# Side-chain replacements in a minibinder against a Sce7726 family protein

The target is a Sce7726 family protein from Bacteroidales.

Target sequence: MKKYGLQSAEYIKCLFIDYLLSRCKELIIGNELMYGIKRKVVDLVVLQKNKIIAVEIKSDSDNLNRLEEQISEYKKIFDYILIVTTEKHASRISEVVPSEIGIYIFKENLLMKKIRNPRIQRNKDKVEMLYSINAKYLCKLEGFTLSKYDTDEIRQKYAKRRISNIQEILFMYLTQKYKERFTLFMNERGMLTHIEDLNLLSSSFQIE

Starting binder: MSEEKKARVLRWMLGMLSALAGRDPDAMSPEEREQNLKDMQDAIDEAILVINGESKDDDDFDI

A model of the two together, with the target as the first chain:
Amino acid sequence: MKKYGLQSAEYIKCLFIDYLLSRCKELIIGNELMYGIKRKVVDLVVLQKNKIIAVEIKSDSDNLNRLEEQISEYKKIFDYILIVTTEKHASRISEVVPSEIGIYIFKENLLMKKIRNPRIQRNKDKVEMLYSINAKYLCKLEGFTLSKYDTDEIRQKYAKRRISNIQEILFMYLTQKYKERFTLFMNERGMLTHIEDLNLLSSSFQIE
Amino acid sequence: MSEEKKARVLRWMLGMLSALAGRDPDAMSPEEREQNLKDMQDAIDEAILVINGESKDDDDFDI
Repeated sequence: MKKYGLQSAEYIKCLFIDYLLSRCKELIIGNELMYGIKRKVVDLVVLQKNKIIAVEIKSDSDNLNRLEEQISEYKKIFDYILIVTTEKHASRISEVVPSEIGIYIFKENLLMKKIRNPRIQRNKDKVEMLYSINAKYLCKLEGFTLSKYDTDEIRQKYAKRRISNIQEILFMYLTQKYKERFTLFMNERGMLTHIEDLNLLSSSFQIE
Repeated sequence: MSEEKKARVLRWMLGMLSALAGRDPDAMSPEEREQNLKDMQDAIDEAILVINGESKDDDDFDI
């Protein structure tokens, strides 16, 4: 399988990152964010104007078997959901993906076509959002000592409270998680985003 | 389109052109090589439209 072609989900990530950077000045991008209770992984997370955007990549080599499940999980946490795919999947994606989900298509000539914008998700899950936040970060906000509580106890304690701003807390947490990484990525990036550059946007990458 | 935005869009298009030009010709059939050259020409034509302020692909990413 070619490393650089529409059969490669990593290559499509690079294409989409470059598209975003050409069309927006103020955003932060994270690669392969682990989220929620089940510790699922989203291909890209985009932070823009206090909104958290999930990006799902479907390459020529991917099937669509799990797409409905993936969208259902994303709706619990993310403000907007985008599917970025190829002409191979365009007809099927249009049939099976709900209208509130955004759709972007890359052609073989690497140009991108926006089929539609996403709409905001309204019925997010507080517990899933809490499990997407590092327990140490939550402790810091509330003045809890981590040695006093285990991580599940801290999240259950938050879940019992009437928290009206959990989305704002999640946005701030993710911004803290990715901002320095994204700045380094932008400084190291040349003309294009290469597959090797994606590591800089992952939380596992050591900045120093 | 502002000059700053025009520059970002042109950079993106030059990146796409560089990617097309960087494809391995030994991994392509003669027909694929000919199509790749046509795709490169289309990218160049689109970049000229951006330079001239005539491009229709100027939407910001703003959800």

All structures and binding outcomes here are computed predictions, not laboratory measurements.

## The first helix and the loops

How does a design fare with E to M at position 4 and R to I at position 11, in the binder's first helix, plus D to Q at position 62 in its tail?

Result: It ranks lower than the starting design, which remains the parent, the best design so far. In the parent, E4 and D62 form salt bridges with target K25 and K49, and R11 hydrogen-bonds to the backbone of target G190. The new side chains cannot reproduce these interactions, but the complex is not reliably modelled and no single replacement can be blamed.

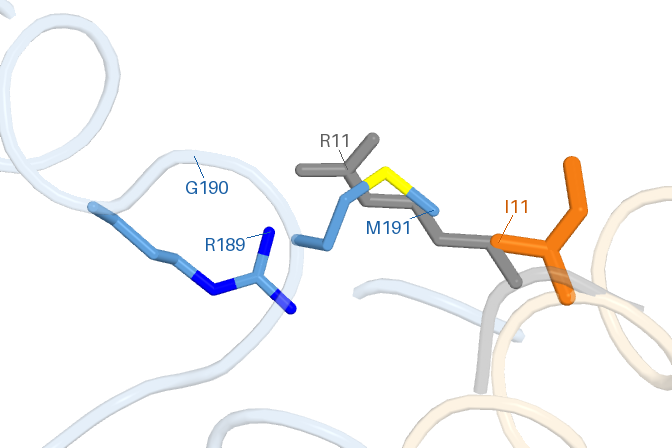
R to I at position 11, with the old side chain gray, the new one orange, and target R189, G190 and M191 blue. Only one of the repeated predictions is pictured each time, with dashes for its possible hydrogen bonds; the discussion ignores those that don't recur across predictions.

What does A to R at position 27, in the loop between the helices, do?

Result: The design ranks about level with the parent, which is kept. Alanine grazes target K2 and arginine only grazes target M1, so the longer side chain appears to add little. Elsewhere, binder D57 loses its salt bridge with target R23 at no evident cost.

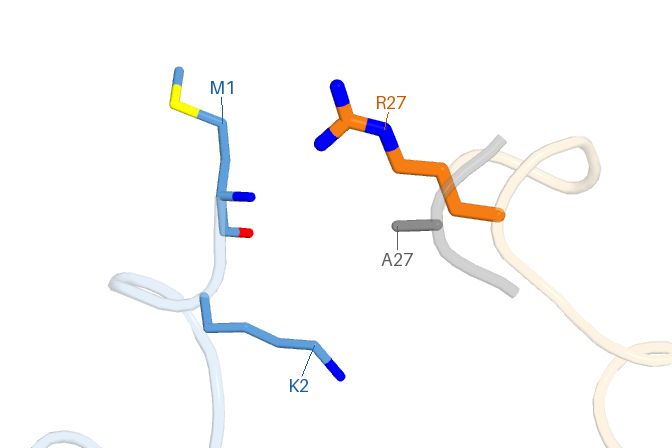
A to R at position 27, beside target M1 and K2.

What follows from R to Q at position 11, W to S at position 12 and L to Y at position 20, all in the first helix?

Result: This design scores below the parent and is set aside. The parent's W12 lies against target D18, Y19, S22 and R23, its L20 meets target N109 and L110, and its R11 bonds to target G190. Losing the broad tryptophan ring is a plausible cause, though the replacements come together and the new binding arrangement is uncertain.

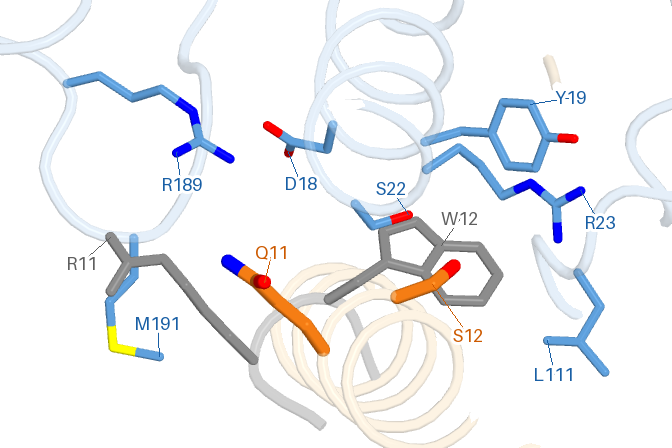
W to S at position 12 and R to Q at position 11, with target residues including D18, Y19, S22, R23 and R189.

How does V to A at position 9, in the same helix, compare?

Result: It ranks lower, so valine stays. V9 rests against target R23, probably covering the nonpolar part of that side chain. Alanine may be too short to do so, although no dependable model shows where it sits.

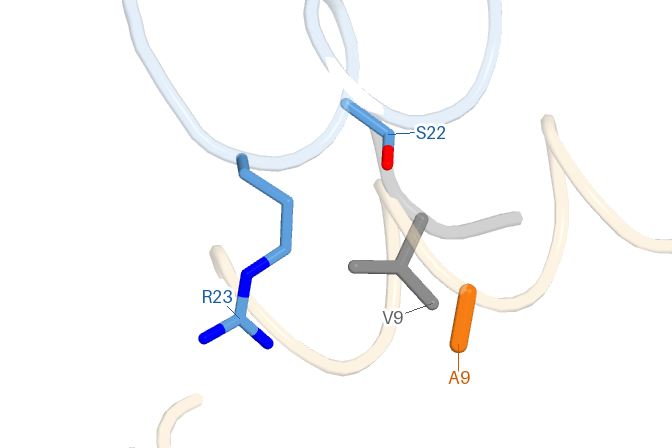
V to A at position 9, near target S22 and R23.

What happens when D to K at position 57 reverses a charge in the tail?

Result: The ranking hardly moves, and the parent is retained. Aspartate forms a salt bridge with target R23, whereas lysine hydrogen-bonds to it through its own backbone. That salt bridge therefore seems dispensable.

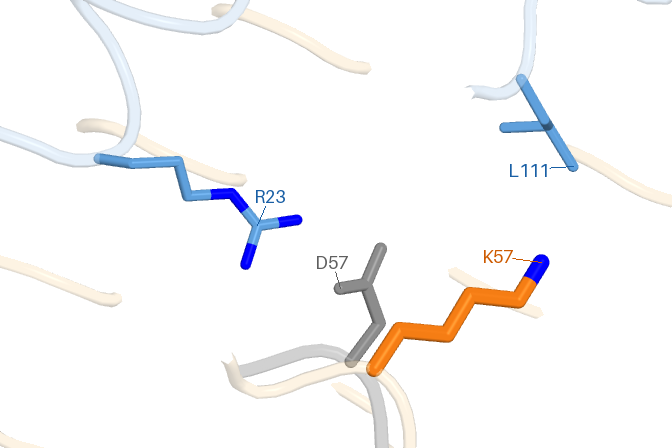
D to K at position 57, with target R23 and L111.

Where does a design land with G to V at position 15 in the first helix, R to F at position 23 in the following loop, and D to T at position 62?

Result: It scores below the parent and is dropped. Beforehand, G15 lightly touches target M191 and L192, binder R23 hydrogen-bonds to the backbone of target E108, and D62 pairs with target K49. Lost polar contacts or a branched valine in the helix could matter, but the new complex is too uncertain to say.

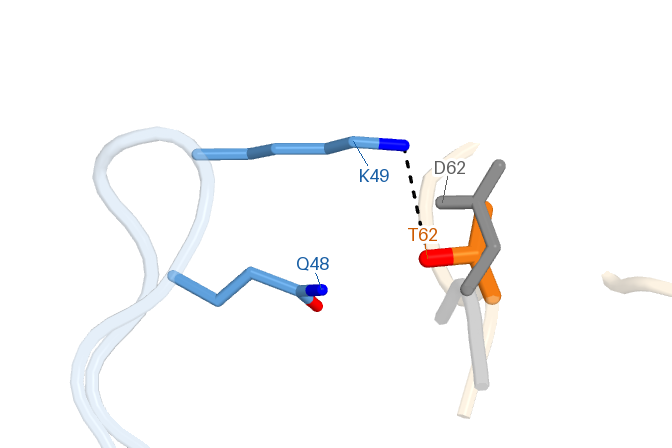
D to T at position 62, beside target Q48 and K49.

What is the effect of R to Q at position 8, in the first helix?

Result: The design ranks lower, and arginine is kept. R8 hydrogen-bonds to the backbone of target S22 and lies along S22 and K25. The shorter, neutral glutamine may fail to do both jobs, though its placement cannot be predicted with confidence.

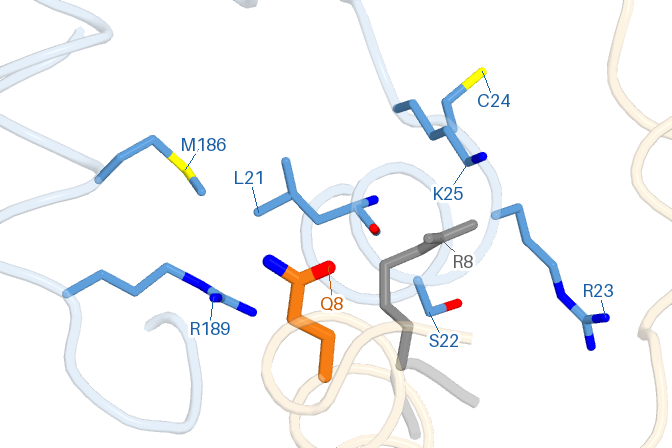
R to Q at position 8, with target residues including S22, R23 and K25.

How does the connecting loop respond to A to Q at position 27?

Result: This design scores about the same as the parent, which stays. The faint contact with target K2 disappears and nothing steady replaces it. With arginine also making little difference, this position seems peripheral.

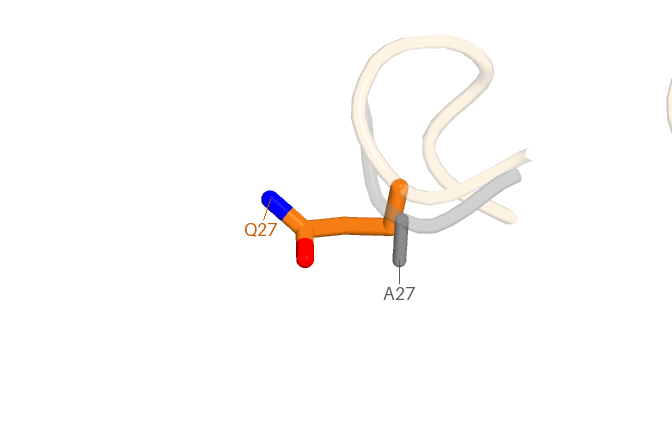
A to Q at position 27, with the old binder laid onto the new pose and no target residue close enough to draw.

## The helices near target N109 and L110

What comes of A to I at position 19, late in the first helix?

Result: The design ranks higher and becomes the parent. Alanine only skims target Y11 and L110, while isoleucine settles against target L110 and L192, and binder W12 gains contact with target L111. Better hydrophobic filling probably outweighs the hydrogen bonds lost by binder R11 and R23. R11 also stops crowding the like-charged target R189, which may help.

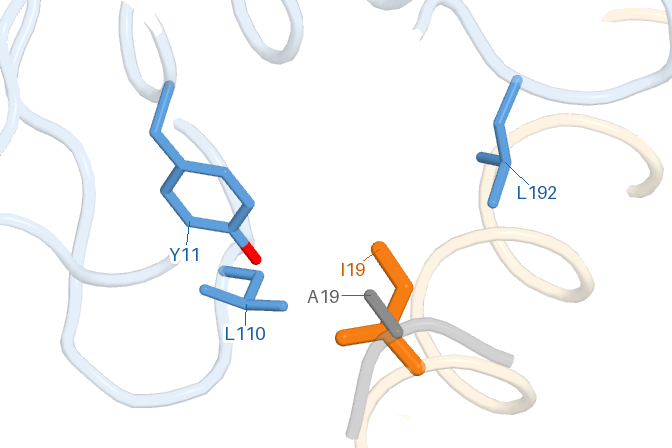
A to I at position 19, among target Y11, L110 and L192.

How does D to N at position 39, in the second helix, fare?

Result: It scores far above the parent and is carried forward with I19. Aspartate contacts target N109, and asparagine reaches E108 as well. Removing a negative charge near that glutamate plausibly lets the helix sit closer. Consistent with this, binder A43 now meets target N109 and binder E46 forms a salt bridge with target K107. In the first helix, M13 gains contact with target L111.

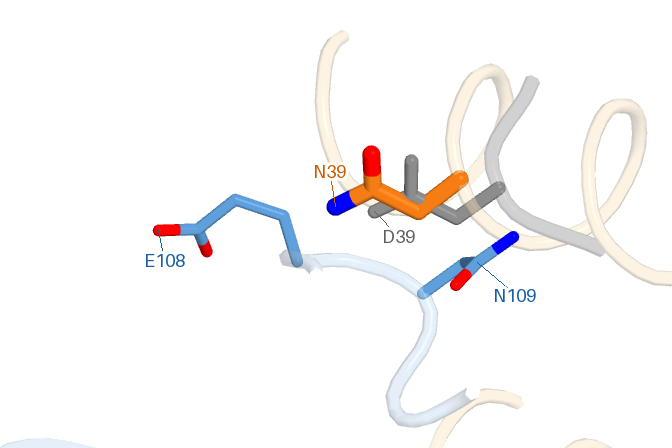
D to N at position 39, beside target E108 and N109.

## The tail and the flank near target M191

What does lengthening a tail side chain, D to E at position 59, do?

Result: The rank is essentially unchanged, so aspartate stays. D59 brushes target R23, while E59 bonds to it through the backbone and forms a salt bridge with target K114. Binder I63 loses its backbone hydrogen bond to target Q48, which may offset those gains.

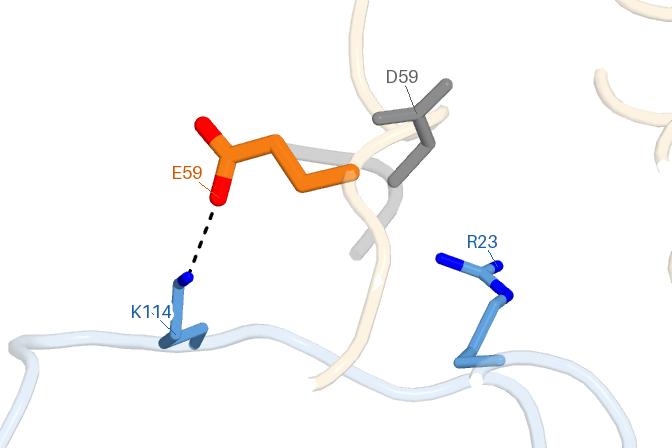
D to E at position 59, with target R23 and K114.

What about reversing a first-helix charge with R to E at position 11?

Result: The design is roughly tied with the parent and is not adopted. Arginine now makes only glancing contact with target M191, and glutamate lies more fully against it. Neither charge appears to be preferred here.

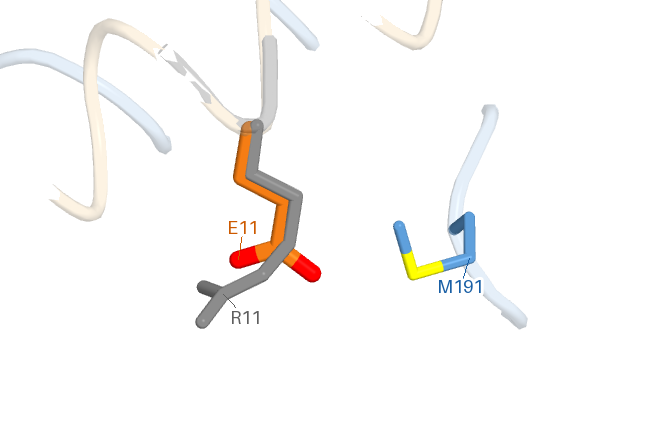
R to E at position 11, next to target M191.

Where does G to M at position 15 place the design?

Result: It ranks alongside the parent, which keeps its glycine. Methionine rests on target M191 and L192, which glycine scarcely reaches. However, binder M16 loses contact with target L15, and binder F61 loses its packing and backbone hydrogen bond with target R23. The gains and losses may cancel.

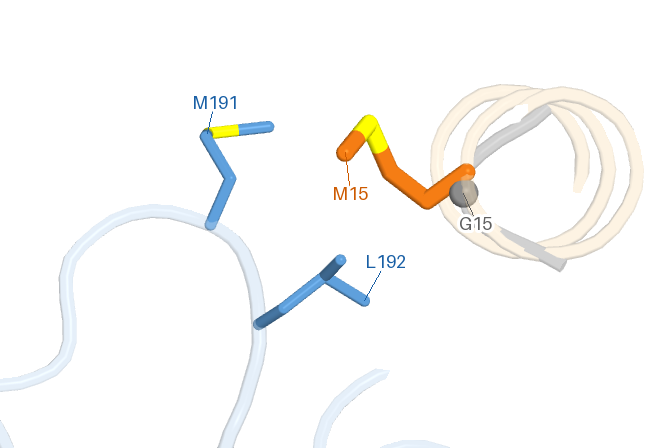
G to M at position 15, beside target M191 and L192.

## The helix faces around target L111

How do E to R at position 4, M to L at position 13 and G to A at position 15 perform together?

Result: The design scores below the parent, and none is carried forward from it. Arginine puts a positive charge near target K25, which glutamate touches lightly in the parent. Leucine keeps little of methionine's contact with target L111, while alanine fits against target M191 and L192. Binder M16 also loses contact with L111. Charge repulsion and poorer coverage of L111 are both possible causes, but neither is isolated.

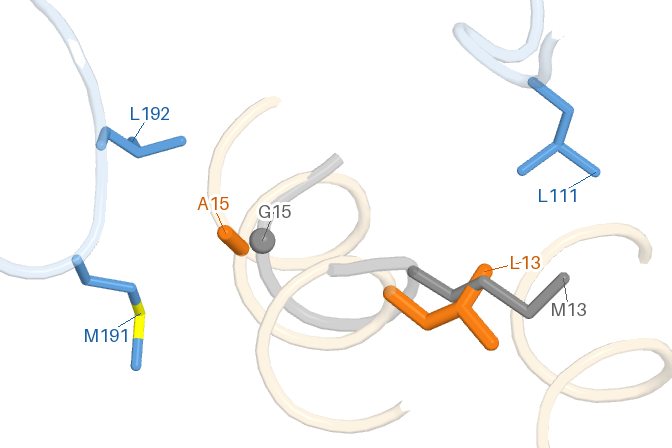
G to A at position 15 and M to L at position 13, with target L111, M191 and L192.

What if M to L at position 13 comes with M to Q at position 16 and, in the second helix, A to V at position 43?

Result: This combination ranks higher, and all three replacements enter the parent. L13 again only brushes target L111, but position 43 shifts from target N109 to L111, perhaps compensating. M16 contacts target L15, L110 and L111, whereas Q16 keeps to L110 and hydrogen-bonds to its backbone. A polar side chain can suit a hydrophobic patch in this way, although the credit cannot be divided. Binder D42 gains a hydrogen bond to target N109, but it does so in the preceding, lower-ranked design too.

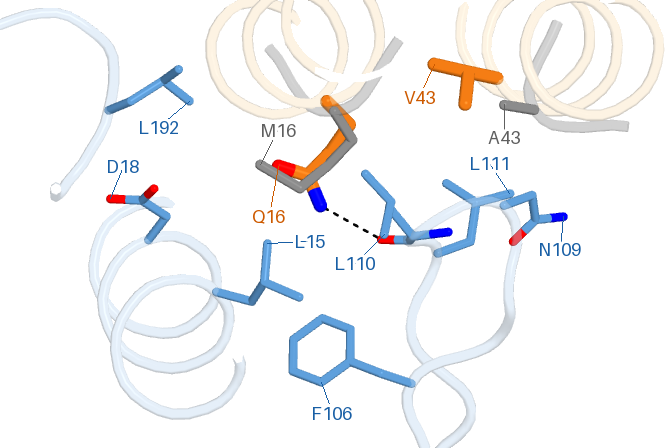
M to Q at position 16 and A to V at position 43, with target residues including L15, N109, L110 and L111.

What does V to F at position 43 do to this parent?

Result: The design ranks far lower, so valine stays. Phenylalanine retains valine's contact with target L111 and adds L110, but binder Q16 and I19 both lose their hold on L110, including the Q16 hydrogen bond. The bulky ring probably pushes the first helix away from this patch.

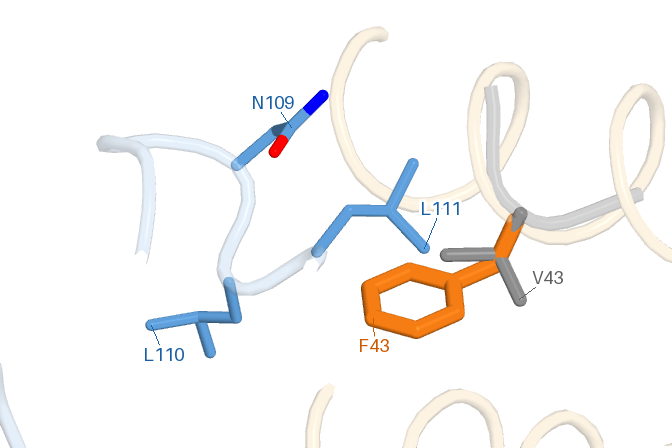
V to F at position 43, beside target N109, L110 and L111.

## The whole interface

The best design carries L13, Q16, I19, N39 and V43. It ranks far above the start, and its interface is predicted with confidence.

Final binder: MSEEKKARVLRWLLGQLSILAGRDPDAMSPEEREQNLKNMQDVIDEAILVINGESKDDDDFDI

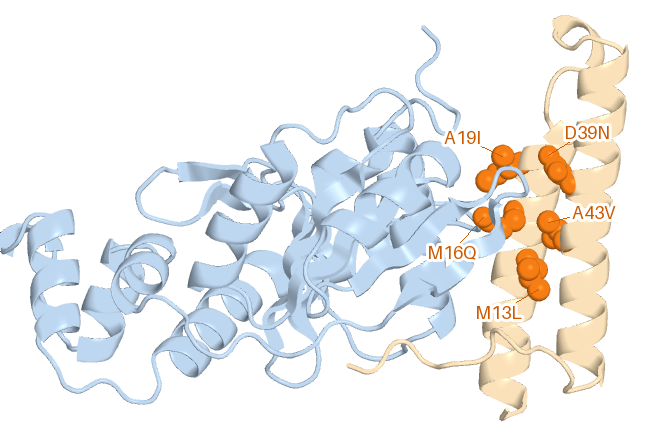
The final complex, with the target pale blue, the binder pale orange and side chains that differ from the start as orange spheres.

Around target L110, L111 and L192, the predictions favor medium-sized hydrophobic side chains: isoleucine at binder position 19 and, as a set with L13 and the hydrogen-bonding Q16, valine at 43. Near target E108 and N109, they strongly favor a neutral amide over an acid at position 39.

Along target D18 to K25, they favor keeping the binder's long, hydrogen-bonding R8, its nonpolar V9 and probably its aromatic W12. In the modelled tail, F61 sits among target L20, I53, L82 and Y104, D62 pairs with target K49, and I63 meets target Y80 and P118, though none of these tail residues is tested alone.

The predictions argue against a bulky ring at binder position 43, shorter side chains at 8 and 9, and possibly a positive charge at 4. The single replacements tried at 11, 15, 27, 57 and 59 leave predicted binding about the same, even when they add contacts.